Designing an antibody Fv against an Agromyces DUF3562 protein

How do you grip a helical surface crowded with carboxylates? Acidic side chains are costly to pull out of water, and this site on the DUF3562 domain-containing protein from Agromyces offers only small hydrophobic patches in return. All structures and outcomes here are computed, not measured.

Target: MNESEEERAVEEVADRLAERFPGVPRNHVEEVVNDVHLALDGHRIRDFVPVLVEHDARKRLRDEGIRPTHIGDPPDAPPAPPMLRAGKG

Starting Fv: VH: QVQLQQSGPRLVRPSQTLSLTCAISGDSINGYFRAWNWIRQSPSRGLEWLGYTRYSSYWSNDYAVSVKSRITVNPDTSRNQFTLQLNSVTPEDTALYYCARSYGNRGFQYWGQGTLVTVSS VL: QSALTQPASVSGSPGQSITISCTGTSSDVGNINRVSWYQQHPDKAPKVLLYYVSKRPSGVSSRFSGSKSGNTASLTISGLQAEDQADYHCSSTDSGYRSVFGGGTKLTVL

Predicted starting complex, target first:
């Protein structure tokens, strides 16, 4: 995966996270994704970077006490407790 | 490869509007994480960030306090370019103007070639 | 009039190490992680050397290193070479992506 392909994949991660956390301002999702992506600059196997970015950014957003909304969740899904819970897809 | 190509007049009269264009190749102006910036340089002030336009679900702008009342930076997605308009110029606006792309936490990685603009009678 | 303070000039001999400082306030350096450094040769646009205090873009020599302590960021150039003779600029970018620059430092290689 070259640098341009990695950038596009990370942009798609940001898009998915923005949809899963609709109560989070878009700028904040981008900031979290950027910070997580930057932390992986030293990772030797670049093909894993987009998956790791999505995992780590989702965890950080969840730890901020924000419940993700999974696309396709049933209308009657119980609300998350006050502590953030990762969406299980 | 990302390249930024500047164009615009090099002489502007006091009180007129300075207008510059930055054309982008090898990248899309509406991509995420990017900000499209104008920066100028003069011997007395060094490098001075002026403002940006950026897309993140919508177009937003921010500008340096020193020029905020006079500046507009506009994207043009159909031409993949962005513009600087600086109103009511004085000779103190004489400078070498650069456009630059910033990306997330990675600073200004791509710069235009620079346009020396002189403001005089 | 620059938001960030750099020395106006520094000099060094080939093979030596030199350090350029960039001092601001807590709000524009101390609490900011988006600190970057640019090299500018005469009649050329600036080129990024470091971002996020100490990270190097692909293609930038490991002779360039960065650090930050308190309200001061530092660029260190080790193994000084003639082609390092240039102007060096620091900048910081806040959470709203607003940026400020230092006044610039002219490096002379003796």
């Amino acid at each position: 995966m070259n640098e341009s392909e990695e950038e596009r994949a990370v942009e798609e991660v940001a898009d998915r996270l923005a949809e899963r956390f609709p109560g989070v301002p878009r700028n904040h999702v981008e900031e979290v994704v950027n910070d997580v992506h930057l932390a992986l600059d030293g990772h030797r196997i670049r093909d894993f970077v987009p998956v790791l970015v999505e995992h780590d950014a989702r965890k950080r957003l969840r730890d901020e006490g924000i419940r993700p909304t999974h696309i396709g969740d049933p209308p009657d899904a119980p609300p998350a407790p006050p502590m953030l819970r990762a969406g299980k897809g | 490869q990302v390249q930024l190509q500047q164009s615009g007049p090099r002489l502007v009269r006091p009180s007129q509007t300075l207008s510059l264009t930055c054309a982008i190749s090898g990248d899309s102006i509406n991509g995420y994480f990017r900000a499209w910036n104008w920066i100028r340089q003069s011997p007395s002030r060094g490098l001075e960030w002026l403002g940006y336009t950026r897309y993140s679900s919508y177009w937003s702008n921010d500008y340096a306090v020193s020029v905020k009342s006079r500046i507009t930076v506009n994207p043009d997605t159909s031409r993949n370019q962005f513009t600087l308009q600086l109103n009511s110029v004085t000779p103190e606006d004489t400078a070498l103007y650069y456009c630059a792309r910033s990306y997330g936490n990675r600073g200004f990685q791509y710069w235009g070639q620079g346009t020396l603009v002189t403001v005089s009678s | 009039q620059s938001a960030l303070t750099q020395p106006a000039s520094v000099s060094g001999s080939p093979g030596q190490s030199i350090t350029i400082s960039c001092t601001g306030t807590s709000s524009d350096v101390g609490n900011i992680n988006r600190v970057s450094w640019y090299q500018q040769h005469p009649d050329k646009a600036p080129k990024v050397l470091l971002y996020y205090v100490s990270k190097r873009p692909s293609g930038v020599s490991s002779r360039f290193s960065g650090s930050k302590s308190g309200n001061t960021a530092s660029l260190t150039i080790s193994g000084l070479q003639a082609e390092d003779q240039a102007d060096y600029h620091c900048s910081s970018t806040d959470s709203g992506y607003r940026s400020v620059f230092g006044g610039g430092t002219k490096l002379t290689v003796l």

Binder residues are marked HC (heavy chain) or LC (light chain), and unmarked residues are the target's. Numbering is sequential along each chain. Each design edits the incumbent, the best so far, and only an improvement replaces it.

The first edit is LC p.Arg34Tyr in CDR-L1, where the arginine grazes Glu31. Against the target, this variant is predicted to outperform the starting Fv, and it becomes the incumbent. The tyrosine hydrogen-bonds to Asp35, and a shifted pose lets HC Gly104 and HC Arg106 bond to Asn34, so the benefit may come partly from reseating CDR-H3.

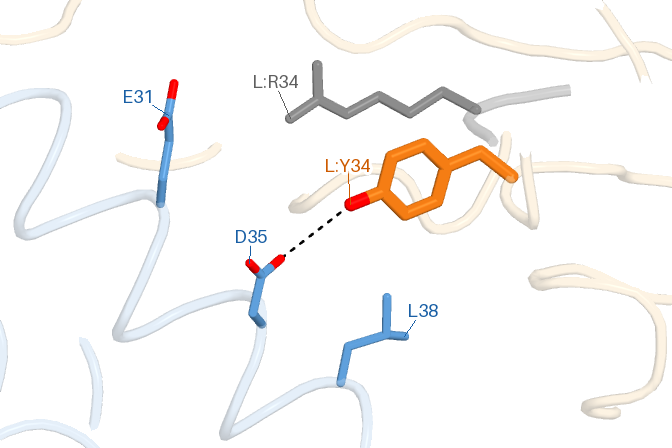
LC p.Arg34Tyr with Glu31, Asp35 and Leu38, showing the old side chain gray, the new one orange and the target blue. Only one of the repeated predictions is pictured each time, with dashes for its possible hydrogen bonds; some don't hold up in repeat predictions, and the text doesn't count them.

HC p.Tyr103Trp enlarges a CDR-H3 ring that rests on Glu7 and hydrogen-bonds to Glu11. Modelled binding is weaker than the incumbent's. Tryptophan keeps those contacts and adds Val10 and His37, but the pose moves and HC Arg106 and LC Lys55 lose their bonds to Asp41, probably a poor trade.

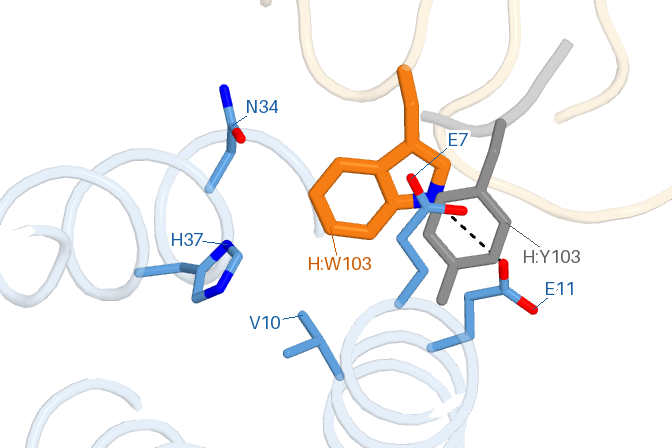
HC p.Tyr103Trp with Glu7, Val10, Glu11 and His37.

LC p.Arg98Tyr replaces a CDR-L3 arginine bonded to the backbone of Lys88. This variant seems, by prediction, to bind far less strongly. Tyrosine merely leans on Lys88 in an altered pose; losing the hydrogen bond, or a positive charge, may be responsible.

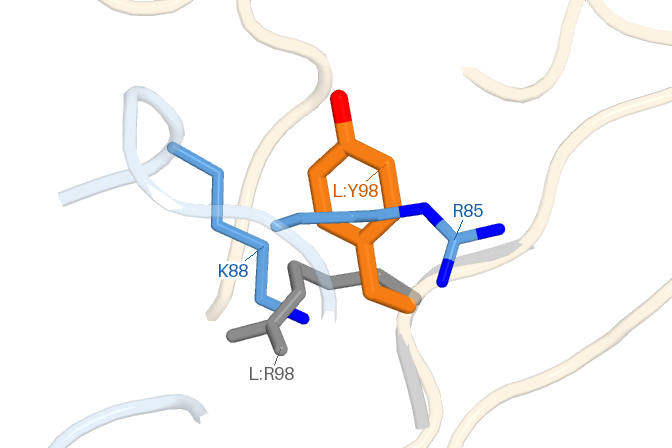
LC p.Arg98Tyr with Arg85 and Lys88, the old binder overlaid on the new pose.

LC p.Ser95Asp changes a CDR-L3 serine with no lasting target contact. Swap it in and the Fv is expected to bind much like the incumbent, so serine stays. Aspartate finds no partner either, which probably explains the indifference.

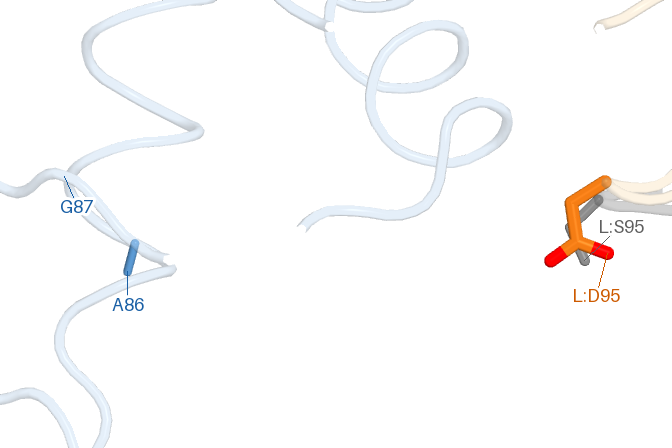
LC p.Ser95Asp with Ala86 and Gly87.

LC p.Lys55Tyr alters a CDR-L2 lysine that lies against Leu38 and Asp41 and bonds to the latter's backbone. In silico, this should lower affinity. The pose shifts, with tyrosine bonding to the Ala39 backbone and touching Asp41 and Gly42. That apparently cannot replace a cation beside an acid.

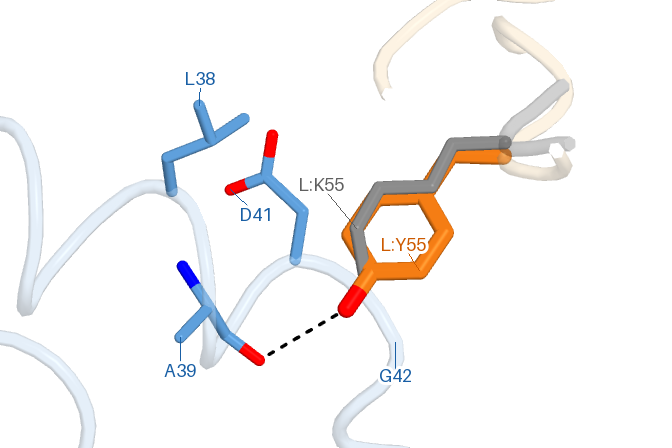
LC p.Lys55Tyr with Leu38, Ala39, Asp41 and Gly42.

HC p.Phe33Leu removes a CDR-H1 ring seated on Glu11, Glu30, Val33 and Asn34. The edit leaves predicted affinity about as it is and is not kept. Leucine reaches only Glu30 and Asn34, and HC Arg34 loses its Glu11 salt bridge, but HC Tyr32 settles onto Ala14, perhaps compensating.

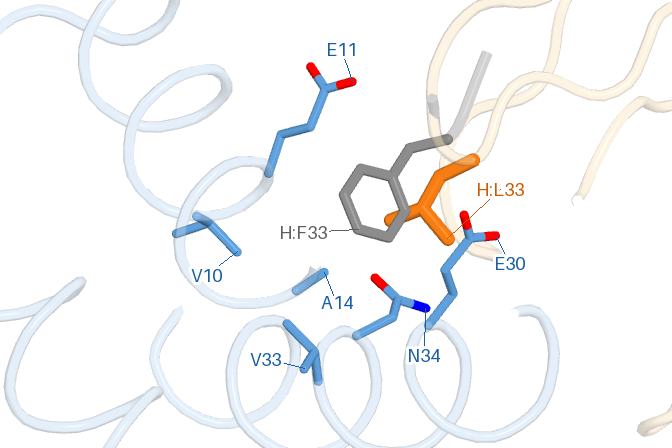
HC p.Phe33Leu with Glu11, Ala14, Glu30, Val33 and Asn34.

HC p.Ser56His replaces a CDR-H2 hydroxyl bonded to Glu30. Against the target, this design performs worse in the model. Histidine only brushes Arg26, Asn27 and Glu30, and in the shifted pose HC Gly104 and HC Arg106 release Asn34. New bonds form elsewhere, but a small donor seems to fit better.

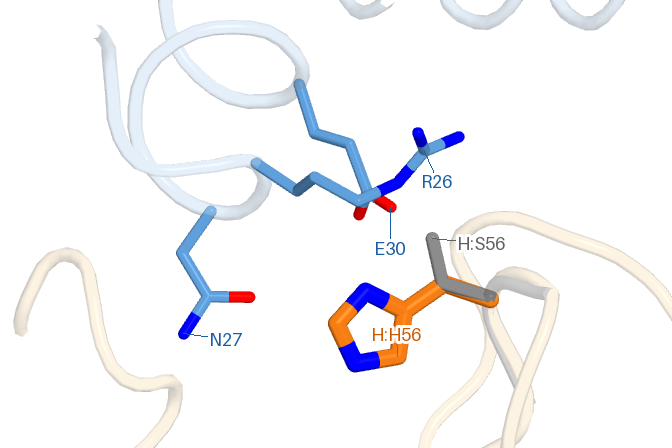
HC p.Ser56His with Arg26, Asn27 and Glu30, the old binder overlaid on the new pose.

HC p.Tyr32Ser shrinks a CDR-H1 residue lying against Arg26 and Glu30. Computed binding is stronger than the incumbent's, and the edit is carried forward. Serine hydrogen-bonds to those same residues, suggesting that this charged spot prefers a compact polar partner to an aromatic cover.

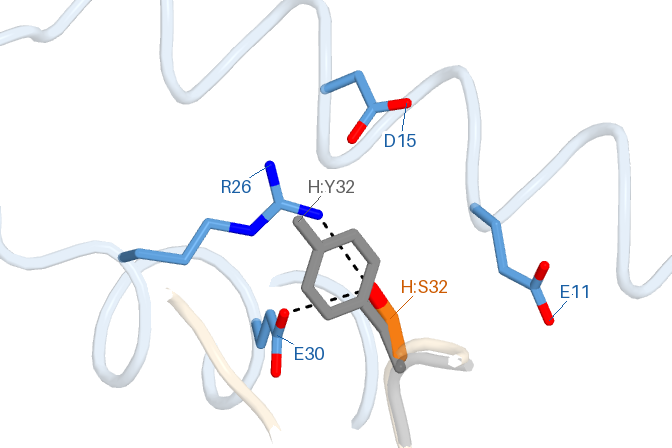
HC p.Tyr32Ser with Glu11, Asp15, Arg26 and Glu30.

HC p.Ser28Pro changes a CDR-H1 position without any persistent target contact. The prediction is that it binds more strongly, making it the new incumbent. Proline also stays clear of the target, so contacts do not explain the gain. Its restricted backbone might steady the loop.

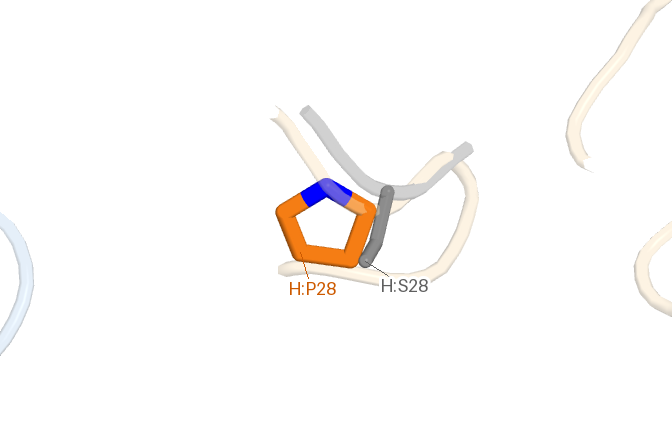
HC p.Ser28Pro, with no target residue near enough to draw.

HC p.Phe33Leu returns on this background, where the ring covers Val10, Glu11, Ala14, Glu30, Val33 and Asn34. Swap it in and the Fv ends up a far weaker predicted binder. Leucine retains just Val10, Glu11 and Glu30, the pose moves, and HC Ser32 loses its bond to Glu30. Perhaps HC Tyr32 cushioned this edit earlier: tolerance can depend on the neighbours.

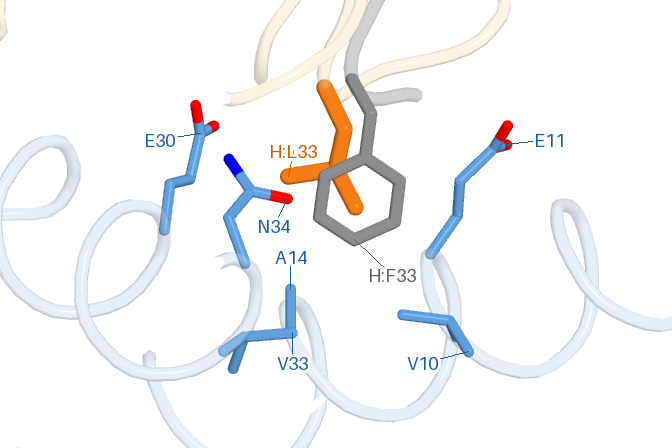
HC p.Phe33Leu with Val10, Ala14, Glu30 and Val33, the old binder overlaid on the new pose.

HC p.Tyr103Trp is also retried, with the tyrosine still on Glu7 and bonded to Glu11. In silico, it should again lower affinity. Tryptophan adds Val10 and His37 as before, and the salt bridge from HC Arg106 to Asp41 breaks again, suggesting that bulk here disturbs contacts farther along.

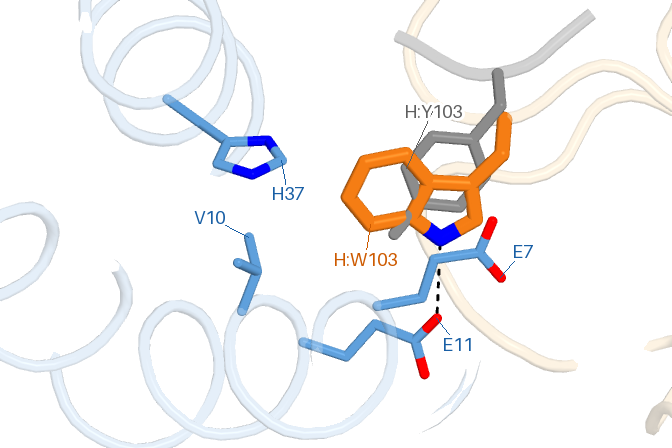
HC p.Tyr103Trp with Glu7, Val10, Glu11 and His37.

HC p.Phe33Trp enlarges the ring covering Val10, Ala14, Val33 and their polar neighbours. The edit sharply weakens predicted affinity. No reliable pose emerges, so there are no contacts to interpret; the indole may simply be too large.

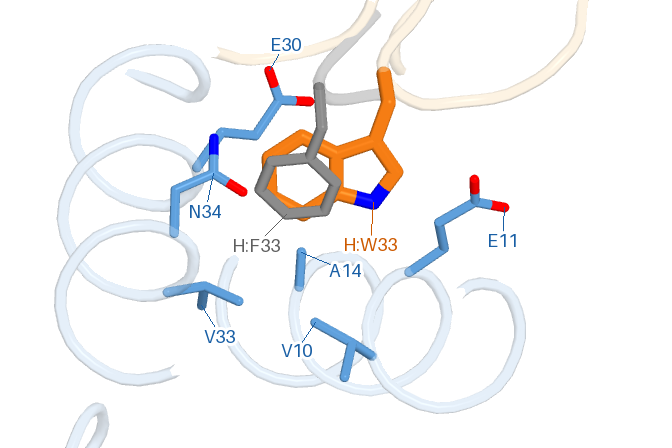
HC p.Phe33Trp with Val10, Glu11, Ala14, Glu30, Val33 and Asn34.

LC p.Tyr52Trp changes a CDR-L2 ring resting on Leu38. Against the target, this variant is predicted to perform far worse. Tryptophan keeps Leu38 and adds Ala39, so the contacts leave the drop unexplained.

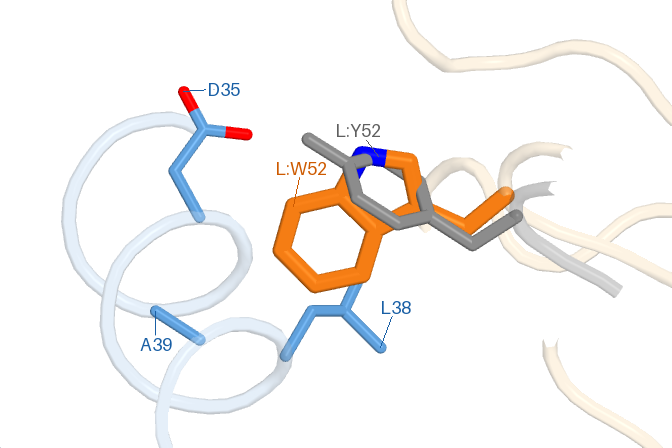
LC p.Tyr52Trp with Asp35, Leu38 and Ala39.

HC p.Arg34Lys exchanges the CDR-H1 cation that forms a salt bridge with Glu11. Modelled binding is far weaker than the incumbent's. Lysine preserves the bridge, but HC Tyr103 loses its bond to Glu11. Arginine's broad guanidinium may organise this cluster in a way that charge alone cannot.

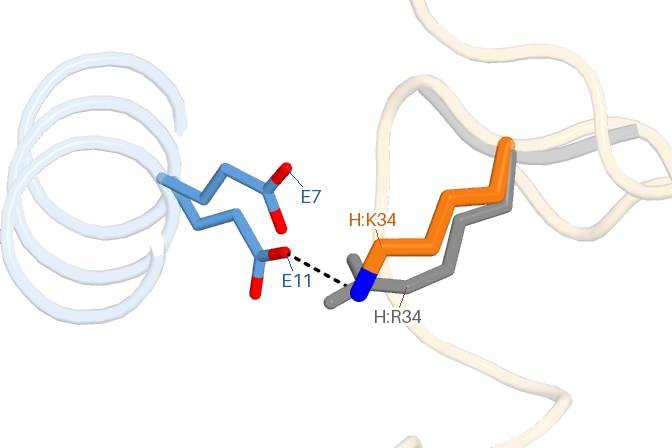
HC p.Arg34Lys with Glu7 and Glu11.

LC p.Lys55Asn shortens a lysine that now touches Asp41 and bonds to the backbones of Leu38 and Asp41. In the model, this variant seems to bind much less strongly. Asparagine still bonds to Asp41, but the HC Arg106 salt bridge there disappears. As with tyrosine, the missing flexible cation is a plausible cause.

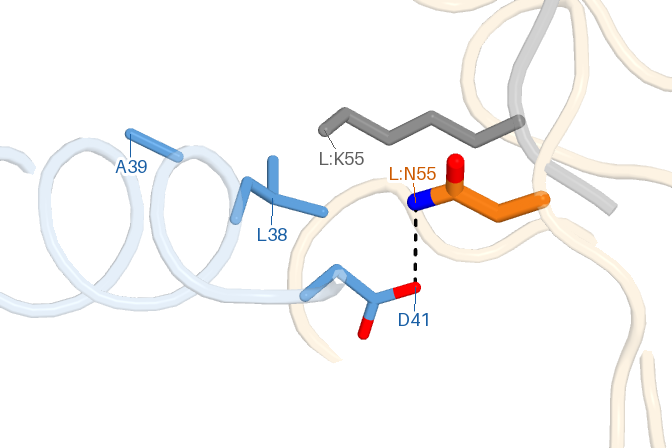
LC p.Lys55Asn with Leu38, Ala39 and Asp41.

HC p.Asn105Phe replaces a CDR-H3 residue that only skims Asn34. Swap it in and the Fv is expected to be a much weaker binder. Phenylalanine presses on Asn34, while HC Ser32 loses its bond to Glu30. Covering a polar amide with a nonpolar ring may be costly.

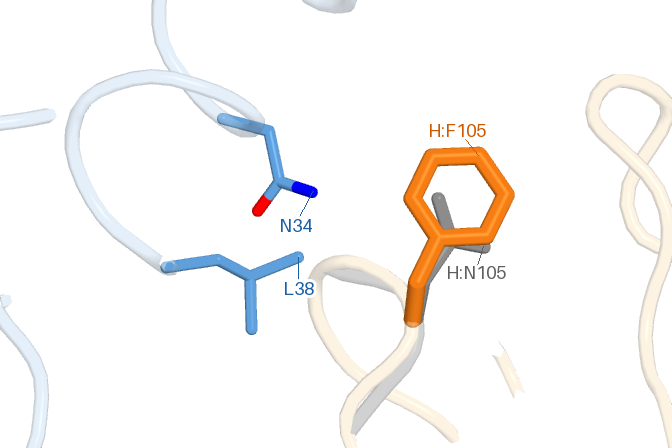
HC p.Asn105Phe with Asn34 and Leu38, the old binder overlaid on the new pose.

HC p.Arg34His revisits the arginine paired with Glu11. In silico, this should lower affinity greatly. Histidine hardly reaches Glu7 or Glu11, and the pose shifts, breaking the bonds from HC Ser32 to Arg26 and Glu30. Together with lysine, this short, mostly neutral residue suggests that both charge and shape matter.

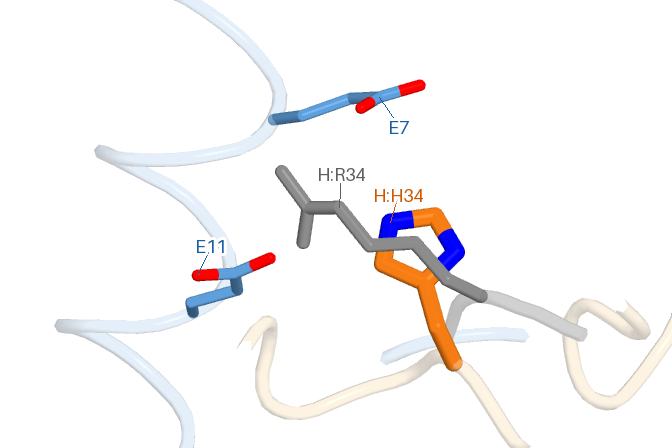
HC p.Arg34His with Glu7 and Glu11.

HC p.Gly104Met adds a side chain where the CDR-H3 backbone bonds to Asn34. The edit weakens predicted affinity by a wide margin. Methionine lies across Glu30, Glu31 and Asn34, and LC Lys55 loses its bond to the Asp41 backbone. A greasy chain probably suits these acids poorly, and the loop may need glycine's close approach.

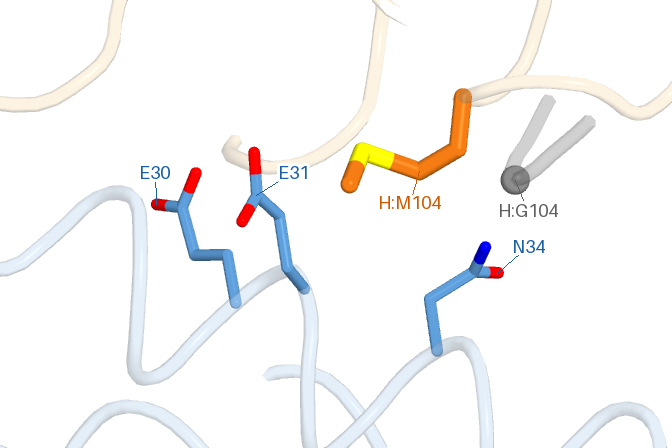
HC p.Gly104Met with Glu30, Glu31 and Asn34.

The best design overall combines LC p.Arg34Tyr, HC p.Tyr32Ser and HC p.Ser28Pro. It is predicted to bind far better than the starting Fv, with a confidently modelled interface.

Final Fv: VH: QVQLQQSGPRLVRPSQTLSLTCAISGDPINGSFRAWNWIRQSPSRGLEWLGYTRYSSYWSNDYAVSVKSRITVNPDTSRNQFTLQLNSVTPEDTALYYCARSYGNRGFQYWGQGTLVTVSS VL: QSALTQPASVSGSPGQSITISCTGTSSDVGNINYVSWYQQHPDKAPKVLLYYVSKRPSGVSSRFSGSKSGNTASLTISGLQAEDQADYHCSSTDSGYRSVFGGGTKLTVL

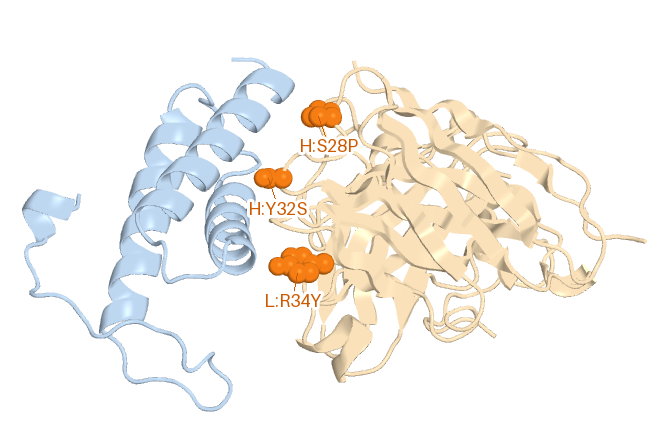
The final complex, with the target pale blue, the binder pale orange and the changed side chains as orange spheres.

The predictions favor a closely fitted hydrophobic contact surrounded by cations and hydrogen-bond donors. HC Phe33 covers Val10, Ala14 and Val33, while LC Tyr34, LC Tyr51 and LC Tyr52 gather around Leu38. Arginines answer the acids: HC Arg101 pairs with Glu7, HC Arg34 with Glu11, HC Arg54 with Glu30 and HC Arg106 with Asp41, though only HC Arg34 is tested directly. The models also prefer small hydroxyls at HC Ser32 and HC Ser56 beside Glu30, a phenol at HC Tyr103, bare backbone at HC Gly104, a long cation at LC Lys55, arginine at LC position 98 and proline at HC position 28.

They argue against enlarging interface aromatics to tryptophan, trimming HC Phe33 in the final loop, replacing well-engaged cations even conservatively, and putting hydrophobic bulk beside Asn34. On this target, touching more surface often comes with weaker predicted binding, so check which polar bonds an edit gives up.